The target is eukaryotic dynein light chain: MSEDMQQEAVEVAQEAMDKYNIEKEIAHHIKKEFDARKGATWHCIVGRNFGSFVTHETKHFIYFYLGHCAILLFKTQ

The starting antibody Fv, with heavy (HC) and light (LC) chains each numbered sequentially: VH: EVQLQESGAELVRPGTSVKMSCKAAGYTFTDYIMGWVKQRPGHGLEWIGDILPGDGDTNYNEKFKGKATLTADTSSSTAYMQLSSLTSEDSALYYCAREPHRKSTLKIYWGQGTLVTVSA VL: DIVMTQSPASLSASVGETVTITCRASENVAILITWYQQKQGKSPQLLVYNAKKLAEGVPSRFSGSGSGTQFSLKINSLQPEDFGSYYCQHNFTPEGTFGTGTKLEIK

Predicted complex (target, then binder):
């Protein structure tokens, strides 16, 4: 994921966490923003303790924490 | 206005425990992570750990596991840190700091610090 | 744990000079780096977040840069009030550790 896209992902995630307290609502906001800005289809998972194994488009994947929340964001197709 | 008011300075003996407080005002206490930071002269800033007050979920720096215990009282909007088995290495200024994950603008708010002096 | 290393540990410069402080992470932290200024006897204050975004009220002579594992804080045209200590911190994991610190002394 490019430096600009990483910054955008972090910013969108921070905005979502400012607006919503429920993890699924945070994930929904991030997914919707990225679909609108970058085109379909993005997927987002937000939680504290989860494992994941996913297939994604090259350079369209990020996994990071904001506080105690892990955020997984990636694009398919 | 966000305010973090820490408890007063402590003069304590080696081998004892101390519990300090950080009273939060001006925001929803349970929505934000409260962190704790140690500062000694010549050692810079050390992250101790943090707590999410609504859940009581904690993360600790491995160095401070067994030394520090973080708790929160949601009814009084107050975070606490207890330091156990005190030694001279624990003499420091201790800050509480609120992490800025609720708003789109990143703002970190710091308390004024609690000075702990461990002396025989 | 992600180790944050700052250089230089101390720095002396004259008013009007430009200085650069660097911070290196032991692992990739994306852009999740925060810079703090701490003046003598005060709590740390936020200067830069997300590697390059200035906090509210911070003069434009401060600028942050970098991503991944290498980050810099640049101070153009040093002023007397810029004296103090500077710390980086990563926010990439819940264990957000601080850099080793840089003390800036004005000649």
């Amino acid at each position: 994921m490019s430096e600009d896209m990483q910054q955008e992902a972090v910013e969108v995630a921070q905005e979502a966490m400012d607006k919503y307290n429920i993890e699924k609502e945070i994930a929904h906001h991030i997914k919707k923003e990225f679909d609108a800005r970058k085109g379909a289809t993005w997927h987002c998972i937000v939680g504290r303790n989860f494992g994941s194994f996913v297939t994604h488009e090259t350079k369209h994947f990020i996994y990071f924490y904001l506080g105690h929340c892990a955020i997984l964001l990636f694009k398919t197709q | 206005e966000v305010q973090l008011q820490e408890s007063g300075a402590e003069l304590v003996r080696p081998g004892t425990s101390v519990k300090m407080s950080c009273k939060a005002a001006g925001y929803t206490f349970t929505d934000y992570i409260m962190g704790w930071v140690k500062q000694r002269p010549g050692h810079g800033l050390e992250w101790i750990g943090d707590i999410l007050p609504g859940d009581g979920d904690t993360n600790y720096n491995e160095k401070f596991k067994g030394k520090a215990t973080l708790t929160a009282d949601t009814s009084s909007s107050t975070a606490y840190m207890q330091l156990s088995s005190l030694t001279s290495e624990d003499s420091a200024l201790y800050y509480c700091a609120r992490e800025p994950h609720r708003k789109s603008t990143l703002k970190i708010y710091w308390g004024q610090g609690t000075l702990v002096t461990v002396s025989a | 744990d992600i180790v944050m290393t700052q250089s230089p540990a101390s720095l002396s410069a004259s008013v009007g000079e430009t200085v650069t402080i660097t911070c290196r992470a032991s692992e990739n932290v994306a852009i999740l780096i925060t810079w703090y200024q701490q003046k003598q006897g005060k709590s740390p204050q936020l200067l830069v977040y997300n590697a390059k975004k200035l906090a509210e009220g911070v003069p434009s002579r401060f600028s942050g840069s970098g991503s991944g594992t290498q980050f810099s804080l640049k101070i153009n045209s040093l002023q007397p009030e810029d004296f103090g200590s500077y710390y980086c911190q990563h926010n990439f994991t819940p264990e957000g550790t601080f850099g080793t610190g840089t003390k800036l002394e004005i000649k």

Every structure and binding effect here is computed rather than measured.

Once L to I at HC position 106 and K to Y at LC position 53 are in the sequence, predicted affinity is about unchanged. HC 106 makes no steady contact either way. LC 53 trades a salt bridge with target E11 for hydrogen bonds to target Q7 and E11, plausibly an even exchange. The starting design remains the incumbent, our best so far.

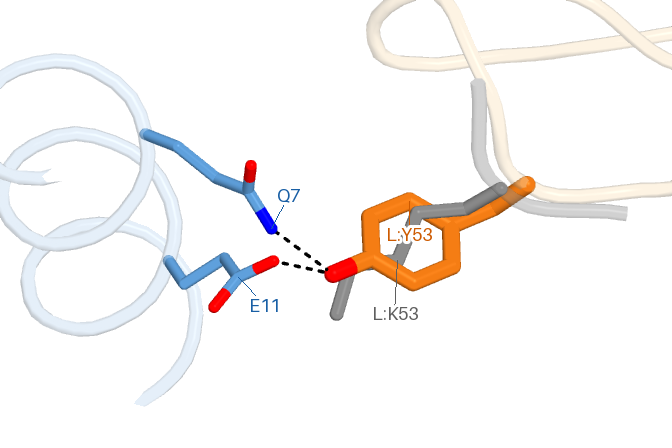
K to Y at LC position 53 beside target Q7 and E11, with the old side chain gray, the new orange and target residues blue. The close-ups each come from a single predicted structure, whose polar contacts are dashed; some don't hold up in repeat predictions, and the text doesn't count them.

In simulations, the variant with R to K at HC position 102 and F to L at LC position 92 is predicted to bind less favorably than the incumbent. HC R102 only grazes the target, whereas LC F92 rests against target F64 and shares a backbone hydrogen bond with target Y65. Losing the aromatic ring may hurt, but the variant cannot be placed reliably.

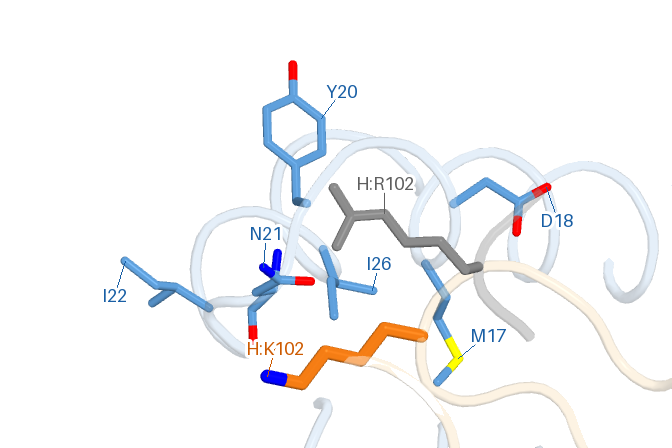
R to K at HC position 102, overlaid on the earlier pose near target M17, D18 and N21.

For T to I at HC position 58 with F to W at LC position 92, predicted affinity declines. HC T58 only brushes target H68. Tryptophan keeps LC 92 aromatic but may be too bulky beside target F64, though the new binding geometry is uncertain.

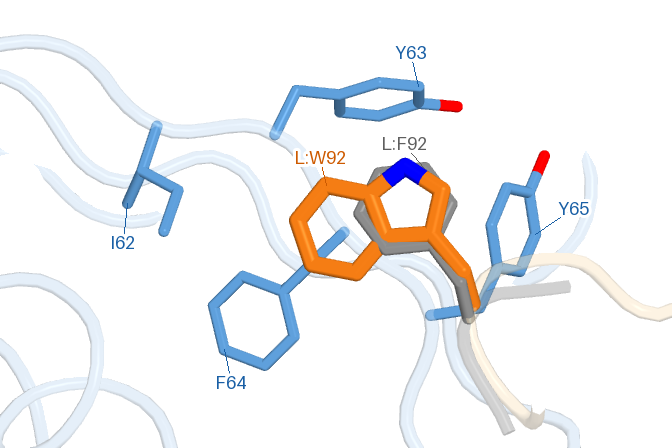
F to W at LC position 92, beside target F64 and Y65.

Next come D to H at HC position 31 and S to Y at HC position 104, giving a binder modelled as about as tight as the incumbent, which stays. HC 31 has no lasting contact. HC 104 swaps a backbone hydrogen bond to target D18 for packing against it, apparently a fair trade.

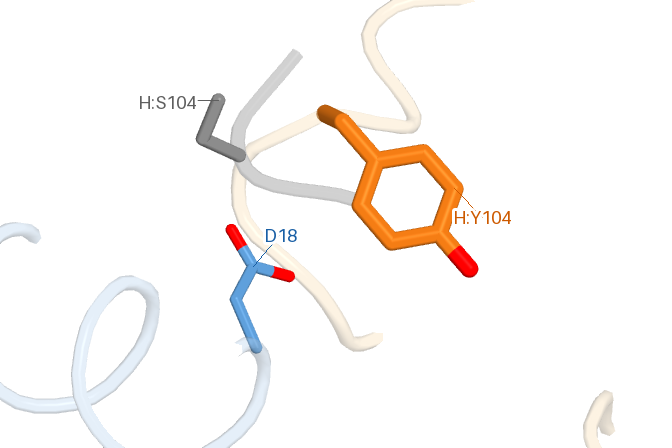
S to Y at HC position 104 beside target D18, with the old binder overlaid on the new pose.

The short version for D to N at HC position 31 with I to R at HC position 33: worse binding is expected. HC I33 lies against target G67 and H68, where a long, charged arginine may fit poorly. No dependable pose emerges to check this.

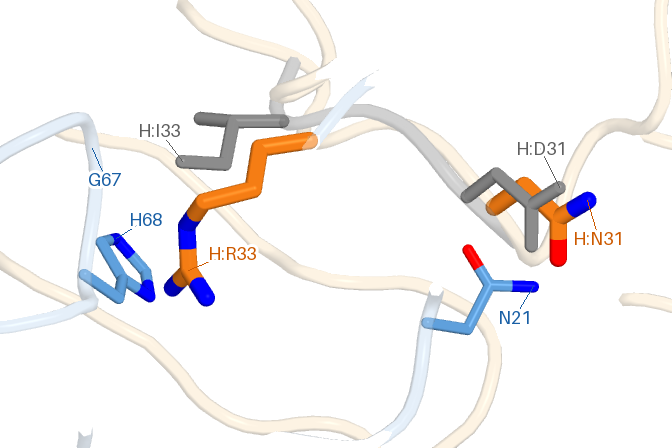
D to N at HC position 31 and I to R at 33, on the earlier pose near target N21, G67 and H68.

Changing D to T at HC position 31 and K to S at HC position 103 yields predicted parity, so neither is kept. HC 31 again has no stable contact. HC 103 loses its backbone hydrogen bond to target D18, suggesting that this bond is dispensable.

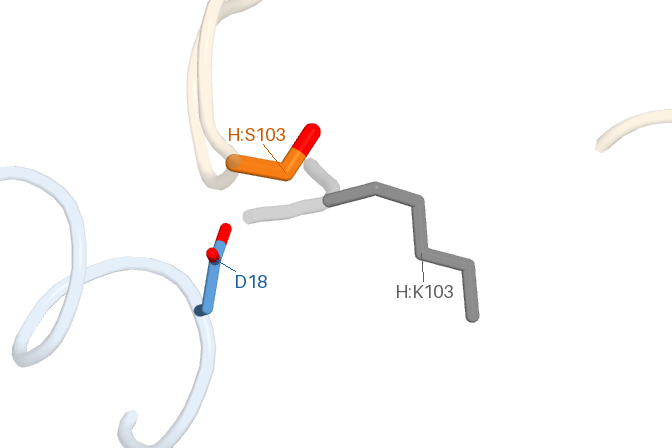
K to S at HC position 103 beside target D18, with the old binder overlaid on the new pose.

With I to M at HC position 33 and A to E at LC position 30 in place, predicted affinity is lower. Flexible methionine may cover target G67 and H68 less snugly than isoleucine. LC A30 skims target Q6, on an acidic helix that could repel glutamate. Without a trustworthy pose, both ideas remain guesses.

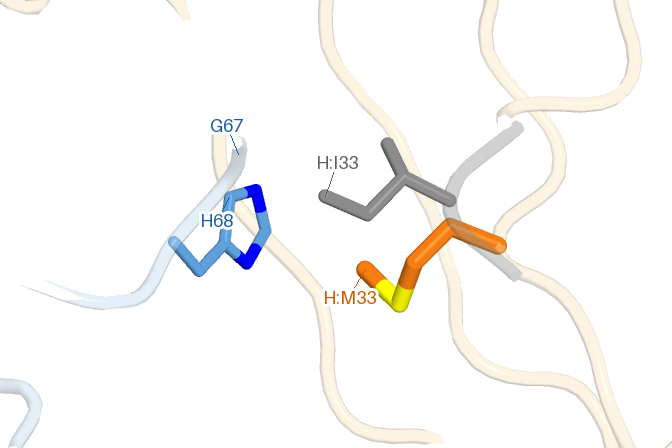
I to M at HC position 33, on the earlier pose beside target G67 and H68.

In simulations, the variant with D to N at HC position 50 and P to V at HC position 100 is predicted to bind more favorably and becomes the incumbent. HC 50 keeps its hydrogen bond to target H68 but stops packing there, while LC P94 gains packing against that histidine. HC 100 has no steady contact either way. Removing a charge or freeing the loop from proline could each help.

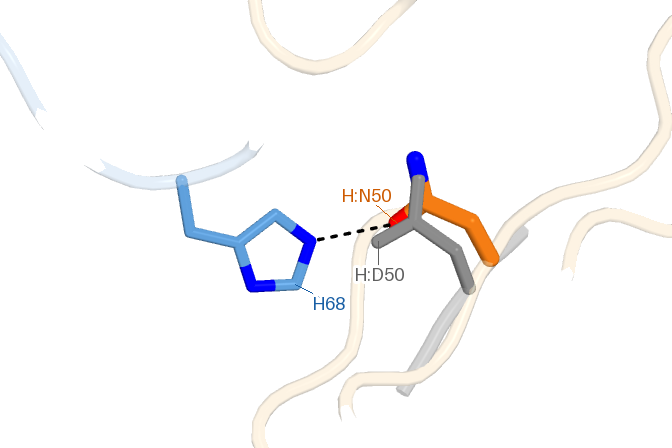
D to N at HC position 50, beside target H68.

For H to Y at HC position 101 with R to V at HC position 102, predicted affinity declines sharply. In the incumbent, these residues lean on target G67 and M17 respectively. A larger ring beside a branched valine might distort the loop, but the modelled complex is too uncertain to tell.

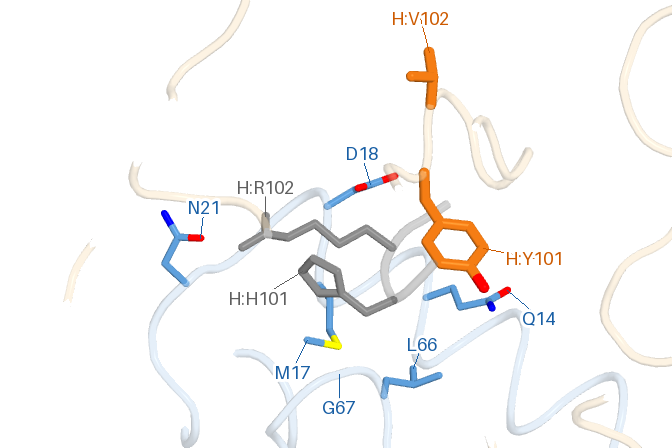
H to Y at HC position 101 and R to V at 102, on the earlier pose near target M17 and G67.

Now consider T to I at HC position 58 with N to H at HC position 59, which gives a tighter predicted binder and a new incumbent. HC 59 replaces a hydrogen bond to target H68 with packing, HC 58 loses its faint touch there, and LC S67 stops packing against target E3. Contact between the histidines is a plausible benefit, though neither change is tested alone.

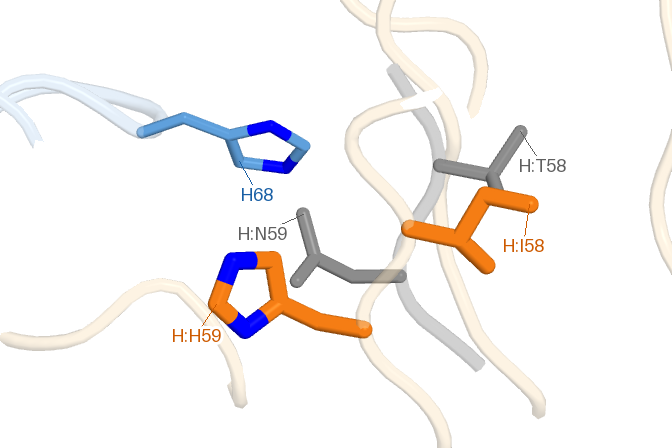
T to I at HC position 58 and N to H at 59, beside target H68.

The short version for L to Y at HC position 52 with P to F at LC position 94: far worse binding is expected. HC 52 stays marginal. LC 94 still meets target Y65 but shifts from target H68 to G67. LC L32 moves from target L66 to F64, LC N28 loses its hydrogen bond to target Q6, and LC S67 regains packing against target E3. The bulky ring may be displacing the LC.

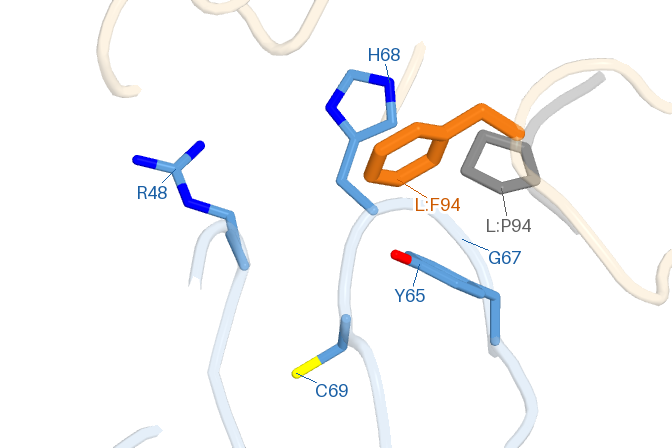
P to F at LC position 94, beside target Y65, G67 and H68.

Changing N to T at HC position 50 and I to L at LC position 31 yields a predicted affinity loss. HC N50, which in the incumbent again packs against target H68, keeps only its hydrogen bond there as threonine. LC 31 keeps target Q7 and loses V10, so isoleucine's branching may suit this helix better.

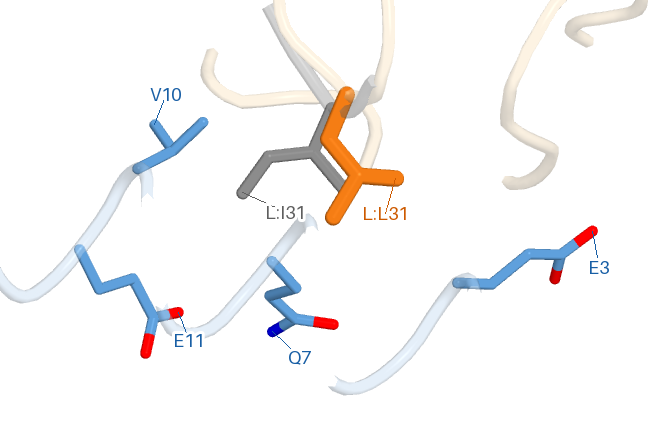
I to L at LC position 31, beside target Q7 and V10.

Once N to T at HC position 50 and R to G at HC position 102 are in the sequence, predicted affinity is higher, and both are kept. HC T50 again holds only the hydrogen bond to target H68. HC 102 loses its hydrogen bond to the backbone of target M17, but HC K103 takes that over and HC H101 settles against target G67. Glycine may let the loop reseat. Since the previous variant also carries HC T50, the partner changes account for their different outcomes.

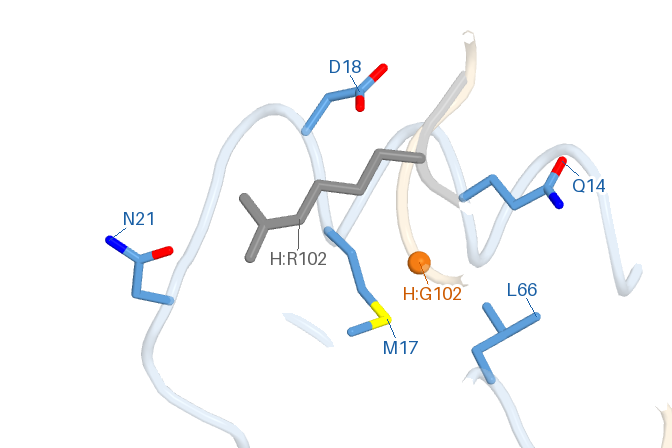
R to G at HC position 102, near target Q14, M17, D18 and L66.

In simulations, the variant with D to G at HC position 55 and I to E at HC position 58 is predicted to bind about as favorably as the incumbent, which stays. HC 55 loses a salt bridge with target R48, and HC 58 its slight contact with target H68. Perhaps the bridge adds little, as is common when water competes for the charges.

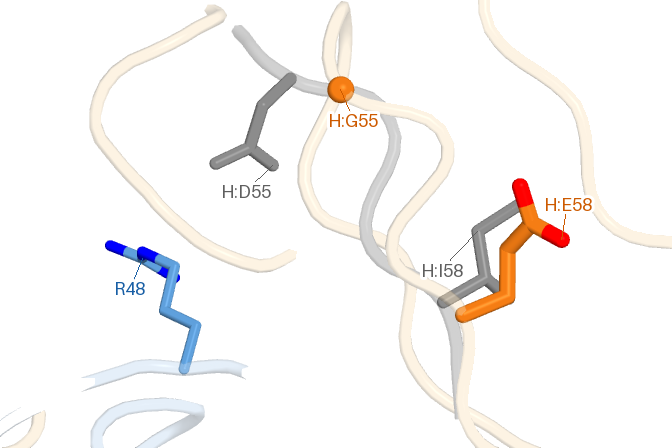
D to G at HC position 55 and I to E at 58, with target R48.

For T to D at HC position 50 with D to S at HC position 55, predicted affinity declines steeply. The old residues bond to target H68 and R48 respectively, and the variant finds no reliable placement. Because the R48 bridge appears expendable, suspicion falls on the charge restored at HC 50, although serine's own effect is untested.

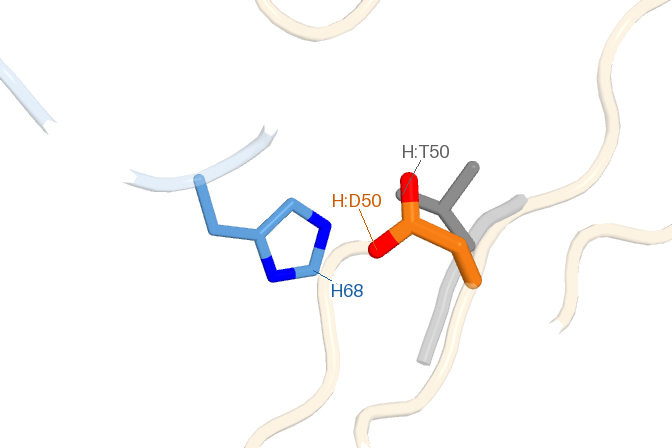
T to D at HC position 50, on the earlier pose beside target H68.

Under evaluation next are N to R at LC position 91 and P to I at LC position 94, and the modelled binder is about as tight as the incumbent. LC 91 still only grazes target Y65, while isoleucine preserves proline's packing against target Y65 and H68. Added packing elsewhere, against target Q14, F64 and H68, brings no evident benefit, and neither change is kept.

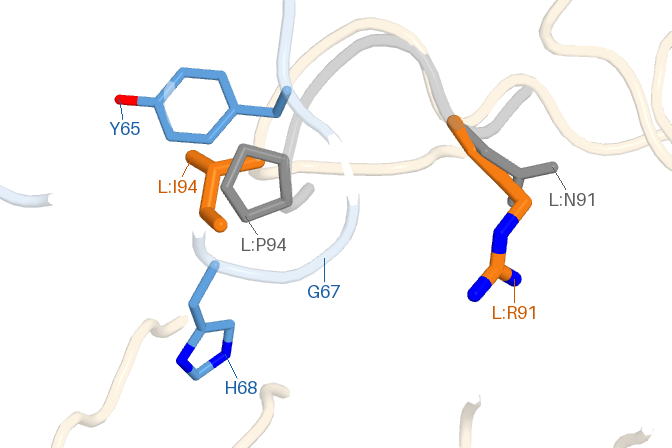
N to R at LC position 91 and P to I at 94, near target Y65, G67 and H68.

The short version for L to N at HC position 52 with F to A at LC position 92: worse binding is expected. HC 52 remains peripheral. Alanine keeps the backbone hydrogen bond with target Y65 but loses the packing against target F64, and new contact there from LC L32 apparently fails to compensate.

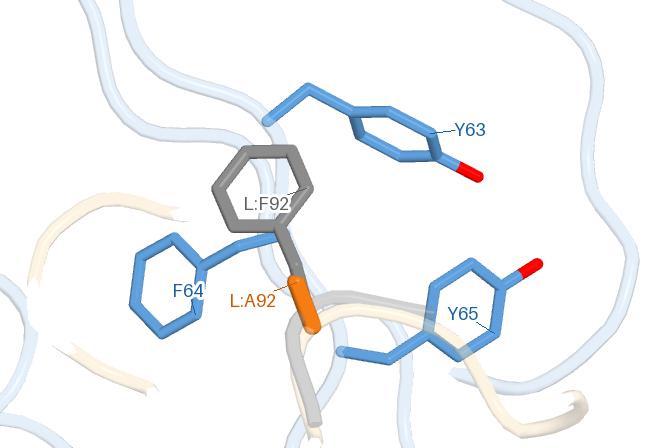
F to A at LC position 92, beside target Y63, F64 and Y65.

The best design overall, predicted to bind far better than the start, carries HC T50, I58, H59, V100 and G102 with an unchanged LC: VH: EVQLQESGAELVRPGTSVKMSCKAAGYTFTDYIMGWVKQRPGHGLEWIGTILPGDGDIHYNEKFKGKATLTADTSSSTAYMQLSSLTSEDSALYYCAREVHGKSTLKIYWGQGTLVTVSA VL: DIVMTQSPASLSASVGETVTITCRASENVAILITWYQQKQGKSPQLLVYNAKKLAEGVPSRFSGSGSGTQFSLKINSLQPEDFGSYYCQHNFTPEGTFGTGTKLEIK

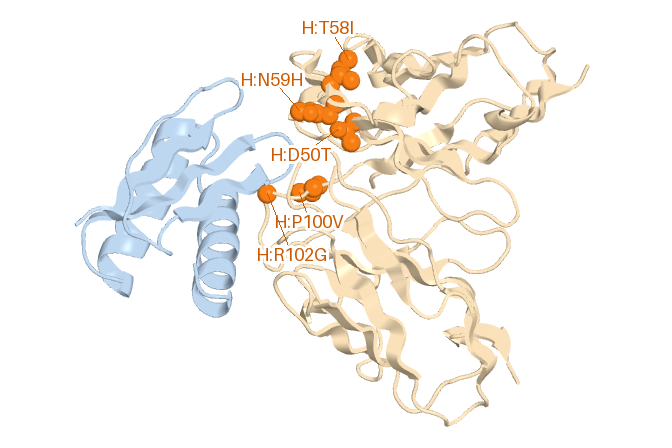
The final complex, with the target pale blue, the binder pale orange and side chains that differ from the start as orange spheres.

What does this target want? Around target G67 and H68, the predictions favor close packing and a neutral hydrogen-bonding partner: isoleucine at HC 33, histidines at HC 59 and 101, and threonine or asparagine at HC 50. Proline or isoleucine at LC 94 spans target Y65 and H68. Target F64 appears to prefer phenylalanine at LC 92, since variants carrying leucine, tryptophan or alanine all fare worse. Along the target helix, the predictions favor LC I31 against Q7 and V10, and a flexible HC G102 whose neighbors reach M17 and D18.

They argue against aspartate at HC 50, arginine or methionine at HC 33, leucine at LC 31, phenylalanine at LC 94, and HC Y101 combined with V102, while the salt bridges to target E11 and R48 seem to matter little. Every variant pairs two changes, so each single-position preference remains an inference.